# Side-chain swaps in a minibinder against a bacterial flavin reductase-like protein

The target was a bacterial flavin reductase-like domain-containing protein.

Target sequence, possibly a single domain of the protein: MGKQYWKPGNMLYPVPVVMVSCQREGEKPNIITAAWCGTTSSTPAMLYVSIRPERYSHGIISETKEFVVNLVNRDLVFATDYCGVKSGRDVDKYKEMNLTPLPSKQIAAPGIEESPVNLECRVVDIKSLGSHDMFLAEVVGVTVDDHYMDETGKFNLNQTGLVAYSHGEYFELGEKLGKFGYSVKKPDKKRR

Starting sequence of the 63-residue minibinder: SEALFDAFAKAARDAYEPYALEVAEKLAKQTGGDPREIFEDPSGKLERLIDKLRPLYRKLMGQ

A model of the two together, with the target as the first chain:
């Protein structure tokens, strides 16, 4: 069984897919889909999103230094694809996708109420990488949908139907295959 | 007011979108590339062309 050698390319998949919301003061809010994003730090909590300079939201976020990352579940996949294809210059994406702006607590940019998790972000740096600019940001607030809280107060993130993007296609997370540490955890026996 | 130019820009994007999506799908199958990124590159070129045309429109209408 052989291997093929390919030219350099973007083959790091699967990746998260998120809806990034933003708003200039006095204007309607906008949404852009980002798949090239990820967590970069735990203390302080930080993430990045990569956005092409030609996209409408790039200018908005560059000016305001604020955005919300809205996690995508199975119910939001159609809206996520729409917000990745259409330009906010032409359409009101909240209105067209029947999404509700959610006022943020720490920033002016609203989130998306229908999202199970909203991450309020402040930009700390913008790095030009070629085709994309990477917006590095601190997470300054988190809202979770209490529909996914159980009776003990636990937020069941993995029951929200989270979606990944992989090479042109959207997939809900499959069956749980294990939990962190299971490969090295010894059976509980006789600890005294 | 640039309402006529904005309408022209929207029409150009709308006309280009189905072509860009078709090309993205076909090239992704041929090259193993990501159809979303293939779609965005020519869409970005269209935006740069629109940006170049806007000052020409202003000169025509604002002189």
């Amino acid at each position: 069984m052989g291997k093929q050698y390919w030219k350099p390319g973007n083959m790091l998949y699967p990746v998260p897919v998120v809806m990034v919301s933003c708003q200039r003061e006095g204007e309607k809010p906008n949404i852009i889909t980002a798949a090239w994003c990820g967590t970069t730090s735990s203390t302080p909590a930080m993430l990045y999103v990569s956005i092409r300079p030609e996209r409408y939201s790039h200018g908005i976020i560059s000016e305001t230094k604020e955005f919300v990352v809205n996690l995508v579940n199975r119910d939001l996949v159609f809206a996520t694809d729409y917000c990745g294809v259409k330009s906010g210059r032409d359409v009101d994406k909240y209105k067209e996708m029947n999404l509700t702006p959610l006022p943020s607590k720490q920033i002016a940019a609203p989130g998306i109420e229908e999202s199970p998790v909203n991450l309020e972000c402040r930009v700390v740096d913008i790095k030009s990488l070629g085709s994309h600019d990477m917006f590095l940001a601190e997470v300054v607030g988190v809202t979770v949908d209490d529909h996914y809280m159980d009776e003990t107060g636990k937020f069941n993130l993995n029951q929200t139907g989270l979606v990944a993007y992989s090479h042109g296609e959207y997939f809900e997370l499959g069956e749980k295959l294990g939990k962190f540490g299971y490969s090295v955890k010894k059976p509980d026996k006789k600890r005294r | 007011s640039e309402a006529l130019f904005d309408a022209f820009a929207k029409a150009a994007r709308d006309a280009y979108e189905p072509y860009a999506l078709e090309v993205a799908e076909k090239l992704a199958k041929q090259t193993g590339g990501d159809p979303r990124e293939i779609f965005e590159d020519p869409s970005g070129k269209l935006e740069r062309l629109i940006d170049k045309l806007r000052p020409l429109y202003r000169k025509l209408m604002g002189q």

All structures were computed, and every binding outcome was inferred from them rather than measured.

## 1. Candidate D34N

The first swap replaced Asp34, in the binder loop just before helix 2, with its neutral amide counterpart. The starting design, as the current lead, had no reliable placement on the target, so its contacts were unknown. With D34N in place, predicted binding was weaker. The candidate also lacked a reliable placement, leaving no contacts to explain the loss.

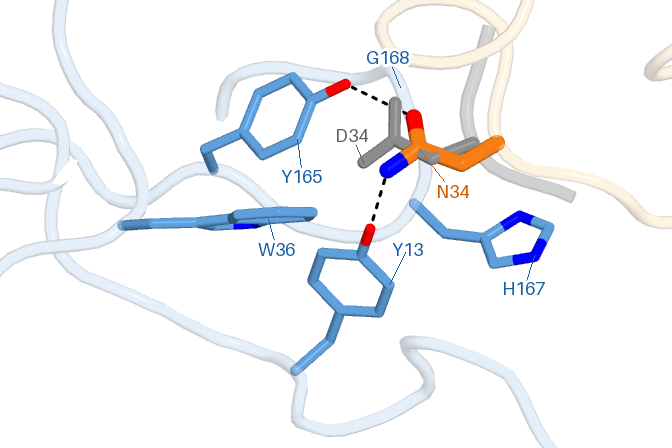
D34N near target Tyr13, Tyr165 and His167, with the old side chain in gray, the new one in orange and target residues in blue. Each close-up shows one of several predicted models, with close polar atoms joined by dashes; the text follows the consensus of the predictions, so the two can differ.

## 2. Candidate E17W

In binder helix 1, the acidic Glu17, which had no assignable partner, became a bulky tryptophan. The swap seemed to hurt modelled binding and was dropped. No definite binding mode emerged to show why.

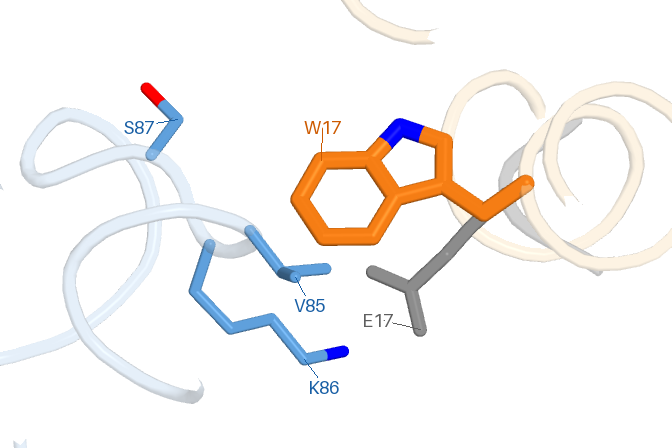
E17W beside target Val85, Lys86 and Ser87.

## 3. Candidate D34G

This swap removed the side chain of binder Asp34, whose contacts remained undefined. Introducing D34G gave looser predicted binding than the current lead. The complex stayed uncertain, although glycine generally makes a loop more flexible and costlier to order.

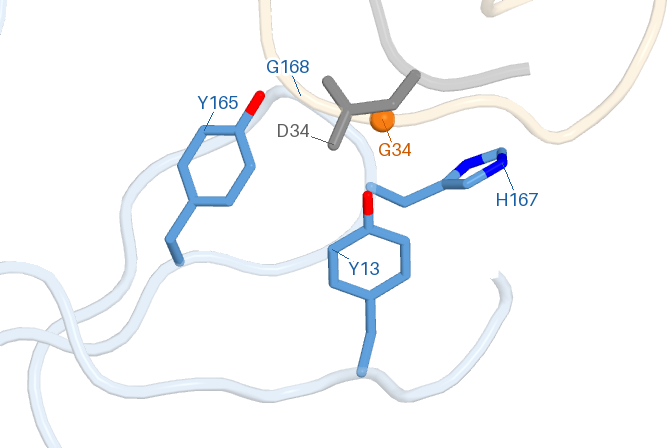
D34G with target Tyr13, Tyr165, His167 and Gly168.

## 4. Candidate K10I

Binder Lys10, a helix 1 residue with no established contact, gave way to a branched, hydrophobic isoleucine. With K10I in place, computed binding was weaker than for the current lead. Neither version docked convincingly, so the cause remained open.

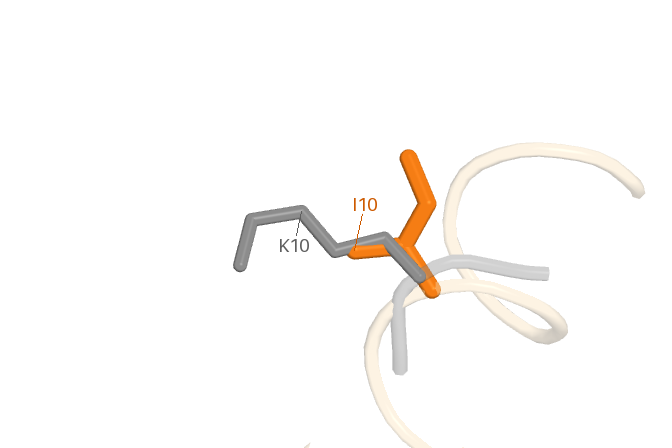
K10I with the old binder laid onto the new pose and no target residue near enough to draw.

## 5. Candidate D34N with E40Q

Two binder carboxylates became amides together, at Asp34 in the loop and Glu40 in helix 2. Neither had a known partner. The double swap appeared to hurt predicted binding, and the placement stayed unresolved. Since D34N had been unfavorable alone, the part played by E40Q could not be judged.

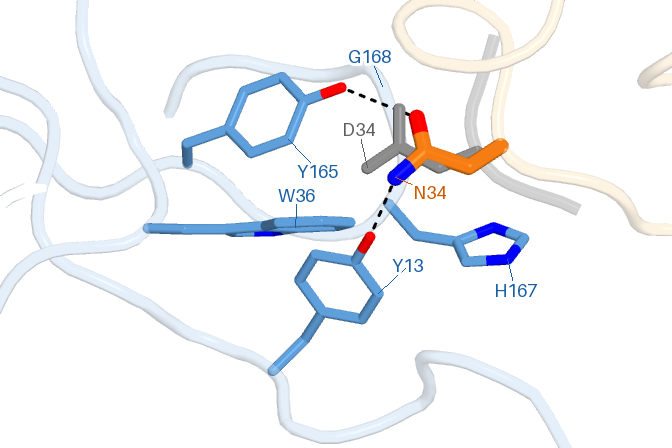
The D34N swap of this pair, with target Tyr13, Trp36, Tyr165 and His167.

## 6. Candidate E40H

Binder Glu40, still without defined contacts, was exchanged for histidine, a largely neutral ring. Introducing E40H left modelled binding about steady, and the swap was not kept. With no dependable pose on either side of the comparison, this said little about the position's preferences.

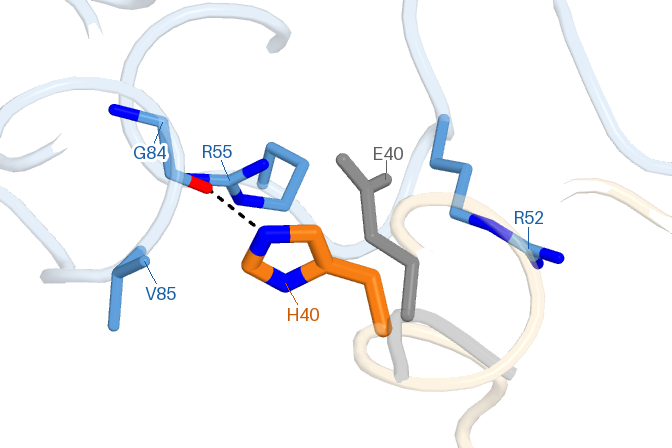
E40H near target Arg52, Arg55, Gly84 and Val85.

## 7. Candidate D34F

A phenylalanine replaced Asp34 in the loop of the still unplaced binder. With D34F in place, predicted binding was weaker, and the starting design remained the current lead. No trustworthy contacts appeared, but the losses with asparagine, glycine and phenylalanine suggested a need for something particular to aspartate, perhaps its charge.

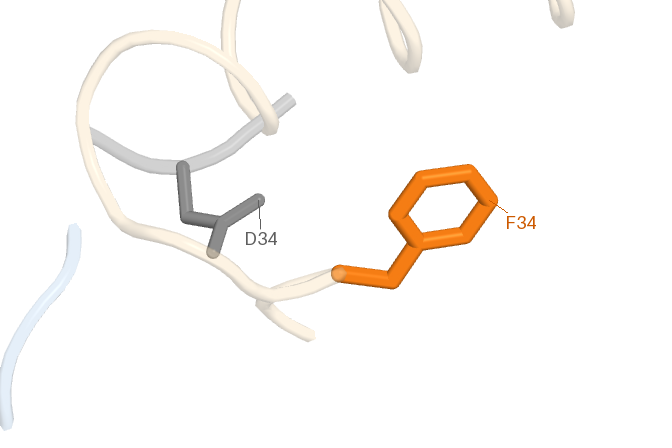
D34F with the old binder superimposed on the new pose and no target residue within drawing range.

## 8. Candidate L21V with R36K

Binder Leu21 in helix 1 was shortened to valine, while Arg36 in helix 2 became lysine. Neither original residue had an identifiable partner. The pair seemed to do little for computed binding and was not carried forward.

The candidate did adopt a defined pose, with its Val21 against target Val85 and its Lys36 along target Tyr165. Both were plausible nonpolar contacts, yet they brought no clear predicted advantage.

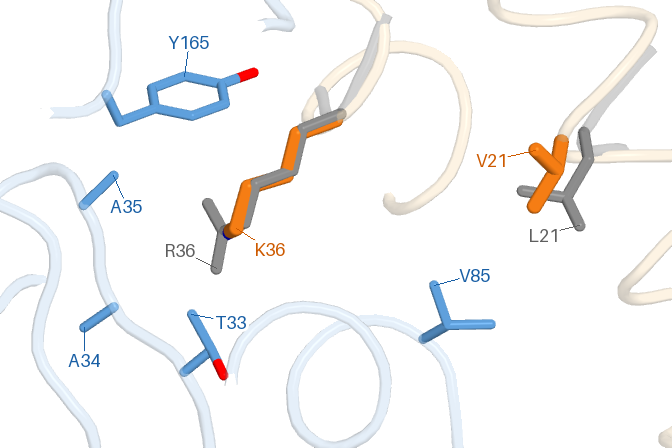
R36K and L21V with target Thr33, Ala34, Ala35, Val85 and Tyr165.

## 9. Candidate E17I with G32H

Binder Glu17 in helix 1 became isoleucine, and Gly32 in the loop became histidine. Neither had defined contacts in the current lead. Introducing both gave tighter predicted binding, and this candidate became the current lead.

Binder Ile17 rested against target Val85 and Lys86, whose hydrocarbon portions probably suited an aliphatic side chain. Binder His32 lay against target Trp6 and made a backbone hydrogen bond to target His167. Neither swap was tried alone, so the gain belonged to the pair. The earlier E17W result suggested that hydrophobicity at position 17 was not sufficient by itself.

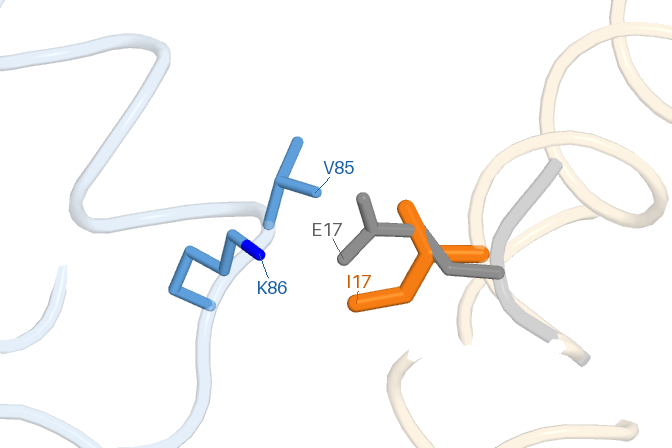
E17I beside target Val85 and Lys86.

## 10. Candidate E40Q

In the current lead, binder Glu40 lay against target Arg52 and formed salt bridges with both that residue and target Arg55. Glutamine offered a similar shape without the charge. With E40Q in place, predicted binding was far weaker, and the swap was rejected.

The binder no longer had a reliable pose, suggesting that the carboxylate anchored it to the arginine pair. E40H may have mattered little because the starting design had no settled salt bridges to lose.

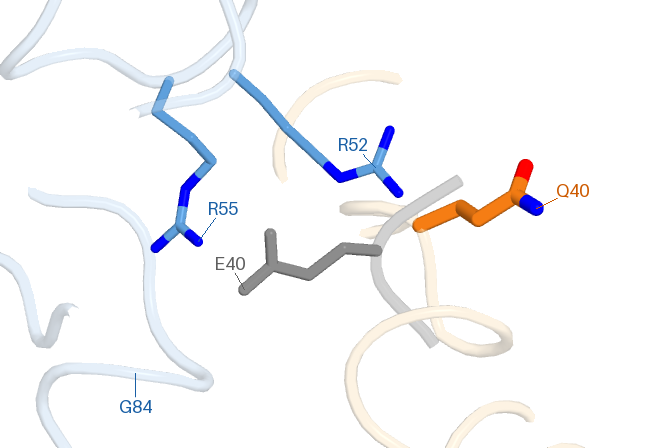
E40Q with target Arg52, Arg55 and Gly84.

## 11. Candidate S43M

Binder Ser43, in helix 2, made no persistent contact with the target and was changed to methionine. The swap seemed to help modelled binding and joined the current lead.

Met43 had no lasting target partner either, but a close approach between binder Arg36 and target Arg55, both positive, disappeared. Relief of that repulsion may have contributed, as may methionine's greater preference for helices.

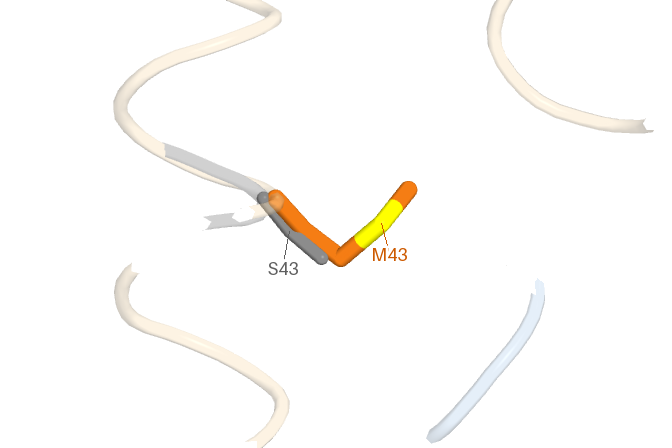
S43M, with no target residue close enough to be shown.

## 12. Candidate P42M

The neighboring binder residue, Pro42, also lacked a stable target contact and was likewise replaced by methionine. Introducing P42M gave tighter computed binding, and the candidate became the current lead.

Met42 gained no regular partner, so contacts did not explain the improvement. Proline restricts the backbone and cannot donate a helical hydrogen bond, and its removal may have let helix 2 present its other side chains more favorably.

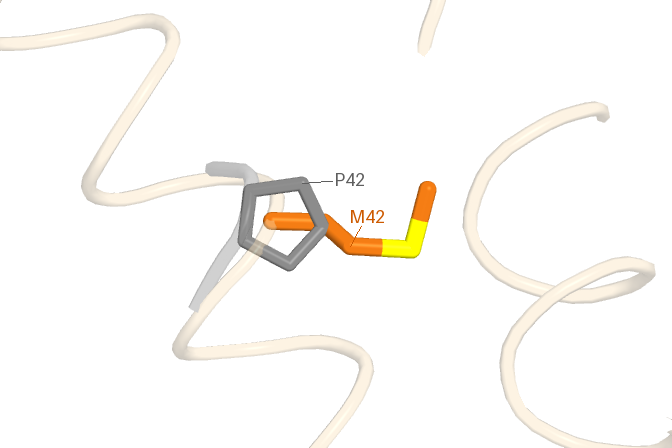
P42M, with no target residue near enough to appear.

## 13. Candidate D41Q

Binder Asp41, in helix 2, formed a salt bridge with target Arg52 before being exchanged for the longer, neutral glutamine. With D41Q in place, predicted binding was about the same as for the current lead, which was retained.

Gln41 only grazed that arginine. The bridge therefore seemed dispensable, possibly because binder Glu40 could still supply a countercharge.

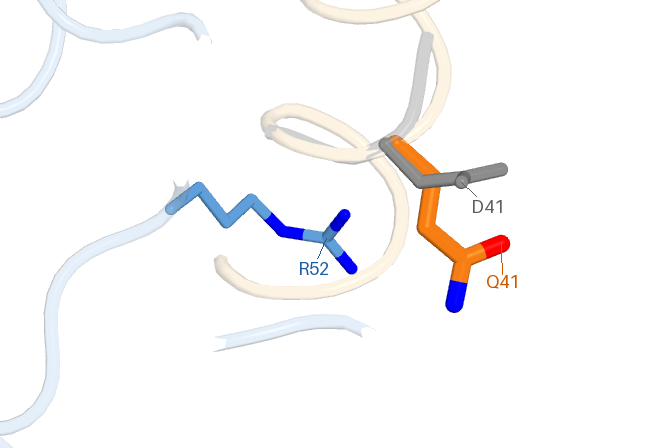
D41Q next to target Arg52.

## 14. Candidate D34N in the current lead

Binder Asp34 now nestled against target Tyr13 and Tyr165 and was hydrogen-bonded to both. In this setting, the D34N swap appeared to hurt predicted binding severely, and it was discarded.

Asn34 kept both hydrogen bonds and the packing against Tyr165, but lost the packing against Tyr13. Binder Gly33 also lost its backbone hydrogen bond to target His167. A carboxylate generally accepts stronger hydrogen bonds than an amide and can stabilize the start of a helix, so aspartate may have held the whole loop in position. That reading fitted every replacement tried here.

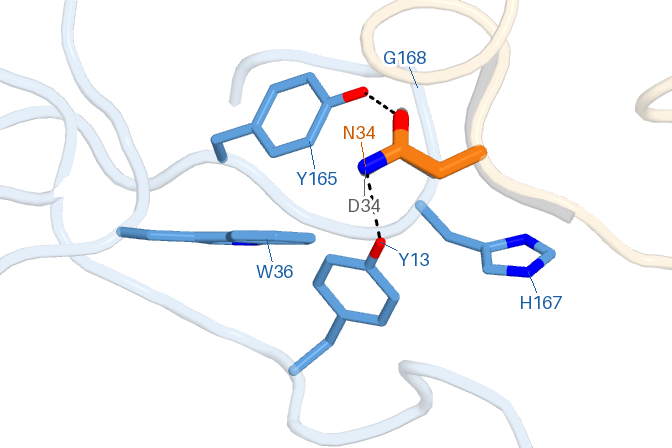
D34N among target Tyr13, Trp36, Tyr165, His167 and Gly168.

## 15. Candidate K10R

Binder Lys10, which leaned on target Asp90 from helix 1, became arginine and so stayed positive. Introducing K10R left modelled binding essentially steady, and the current lead stood. Arg10 made the same contact, suggesting that either long, basic side chain could serve.

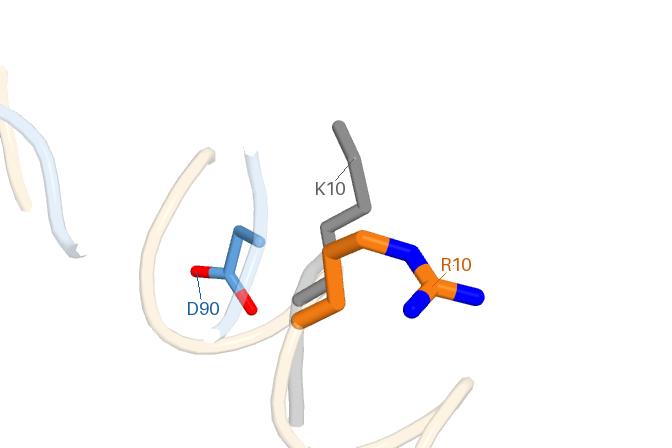
K10R alongside target Asp90.

## The resulting design and the target's preferences

The best design was candidate 12, carrying E17I, G32H, P42M and S43M. It was predicted to bind far better than the starting design, with a confidently modelled interface.

Final sequence: SEALFDAFAKAARDAYIPYALEVAEKLAKQTHGDPREIFEDMMGKLERLIDKLRPLYRKLMGQ

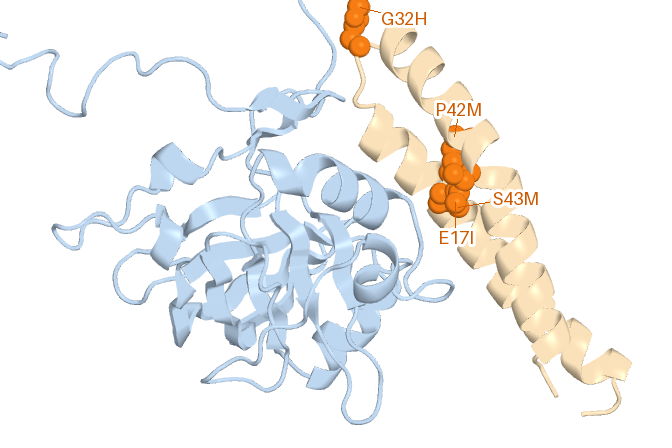
The whole final complex, with the target in pale blue, the binder in pale orange and the side chains that differ from the start as orange spheres.

Above all, the predictions favored two acidic binder residues: aspartate at 34, facing target Tyr13 and Tyr165, and glutamate at 40, facing target Arg52 and Arg55. They also favored the combination of an aliphatic isoleucine at 17, against target Val85, and a histidine ring at 32, against target Trp6. Backbone hydrogen bonds tied binder His32 and Gly33 to target His167, while methionines at 42 and 43 appeared to help indirectly.

Other modelled contacts were not tested individually. Binder Phe39 covered target Val85, and binder Arg36 lay against target Tyr165 while hydrogen-bonding to the backbone of target Thr33. Binder Glu37 engaged target Trp36, Arg52 and His132. Salt bridges joined binder Arg13, Asp14, Glu47 and Arg48 to target Asp90, Lys86, Arg89 and Glu54, respectively.

The predictions tolerated glutamine at binder position 41 and either lysine or arginine at 10. In the starting design they disfavored isoleucine at 10, tryptophan at 17, and asparagine, glycine or phenylalanine at 34. Once the interface had formed, they argued most strongly against neutralizing binder Asp34 or Glu40, even with an amide of nearly identical shape.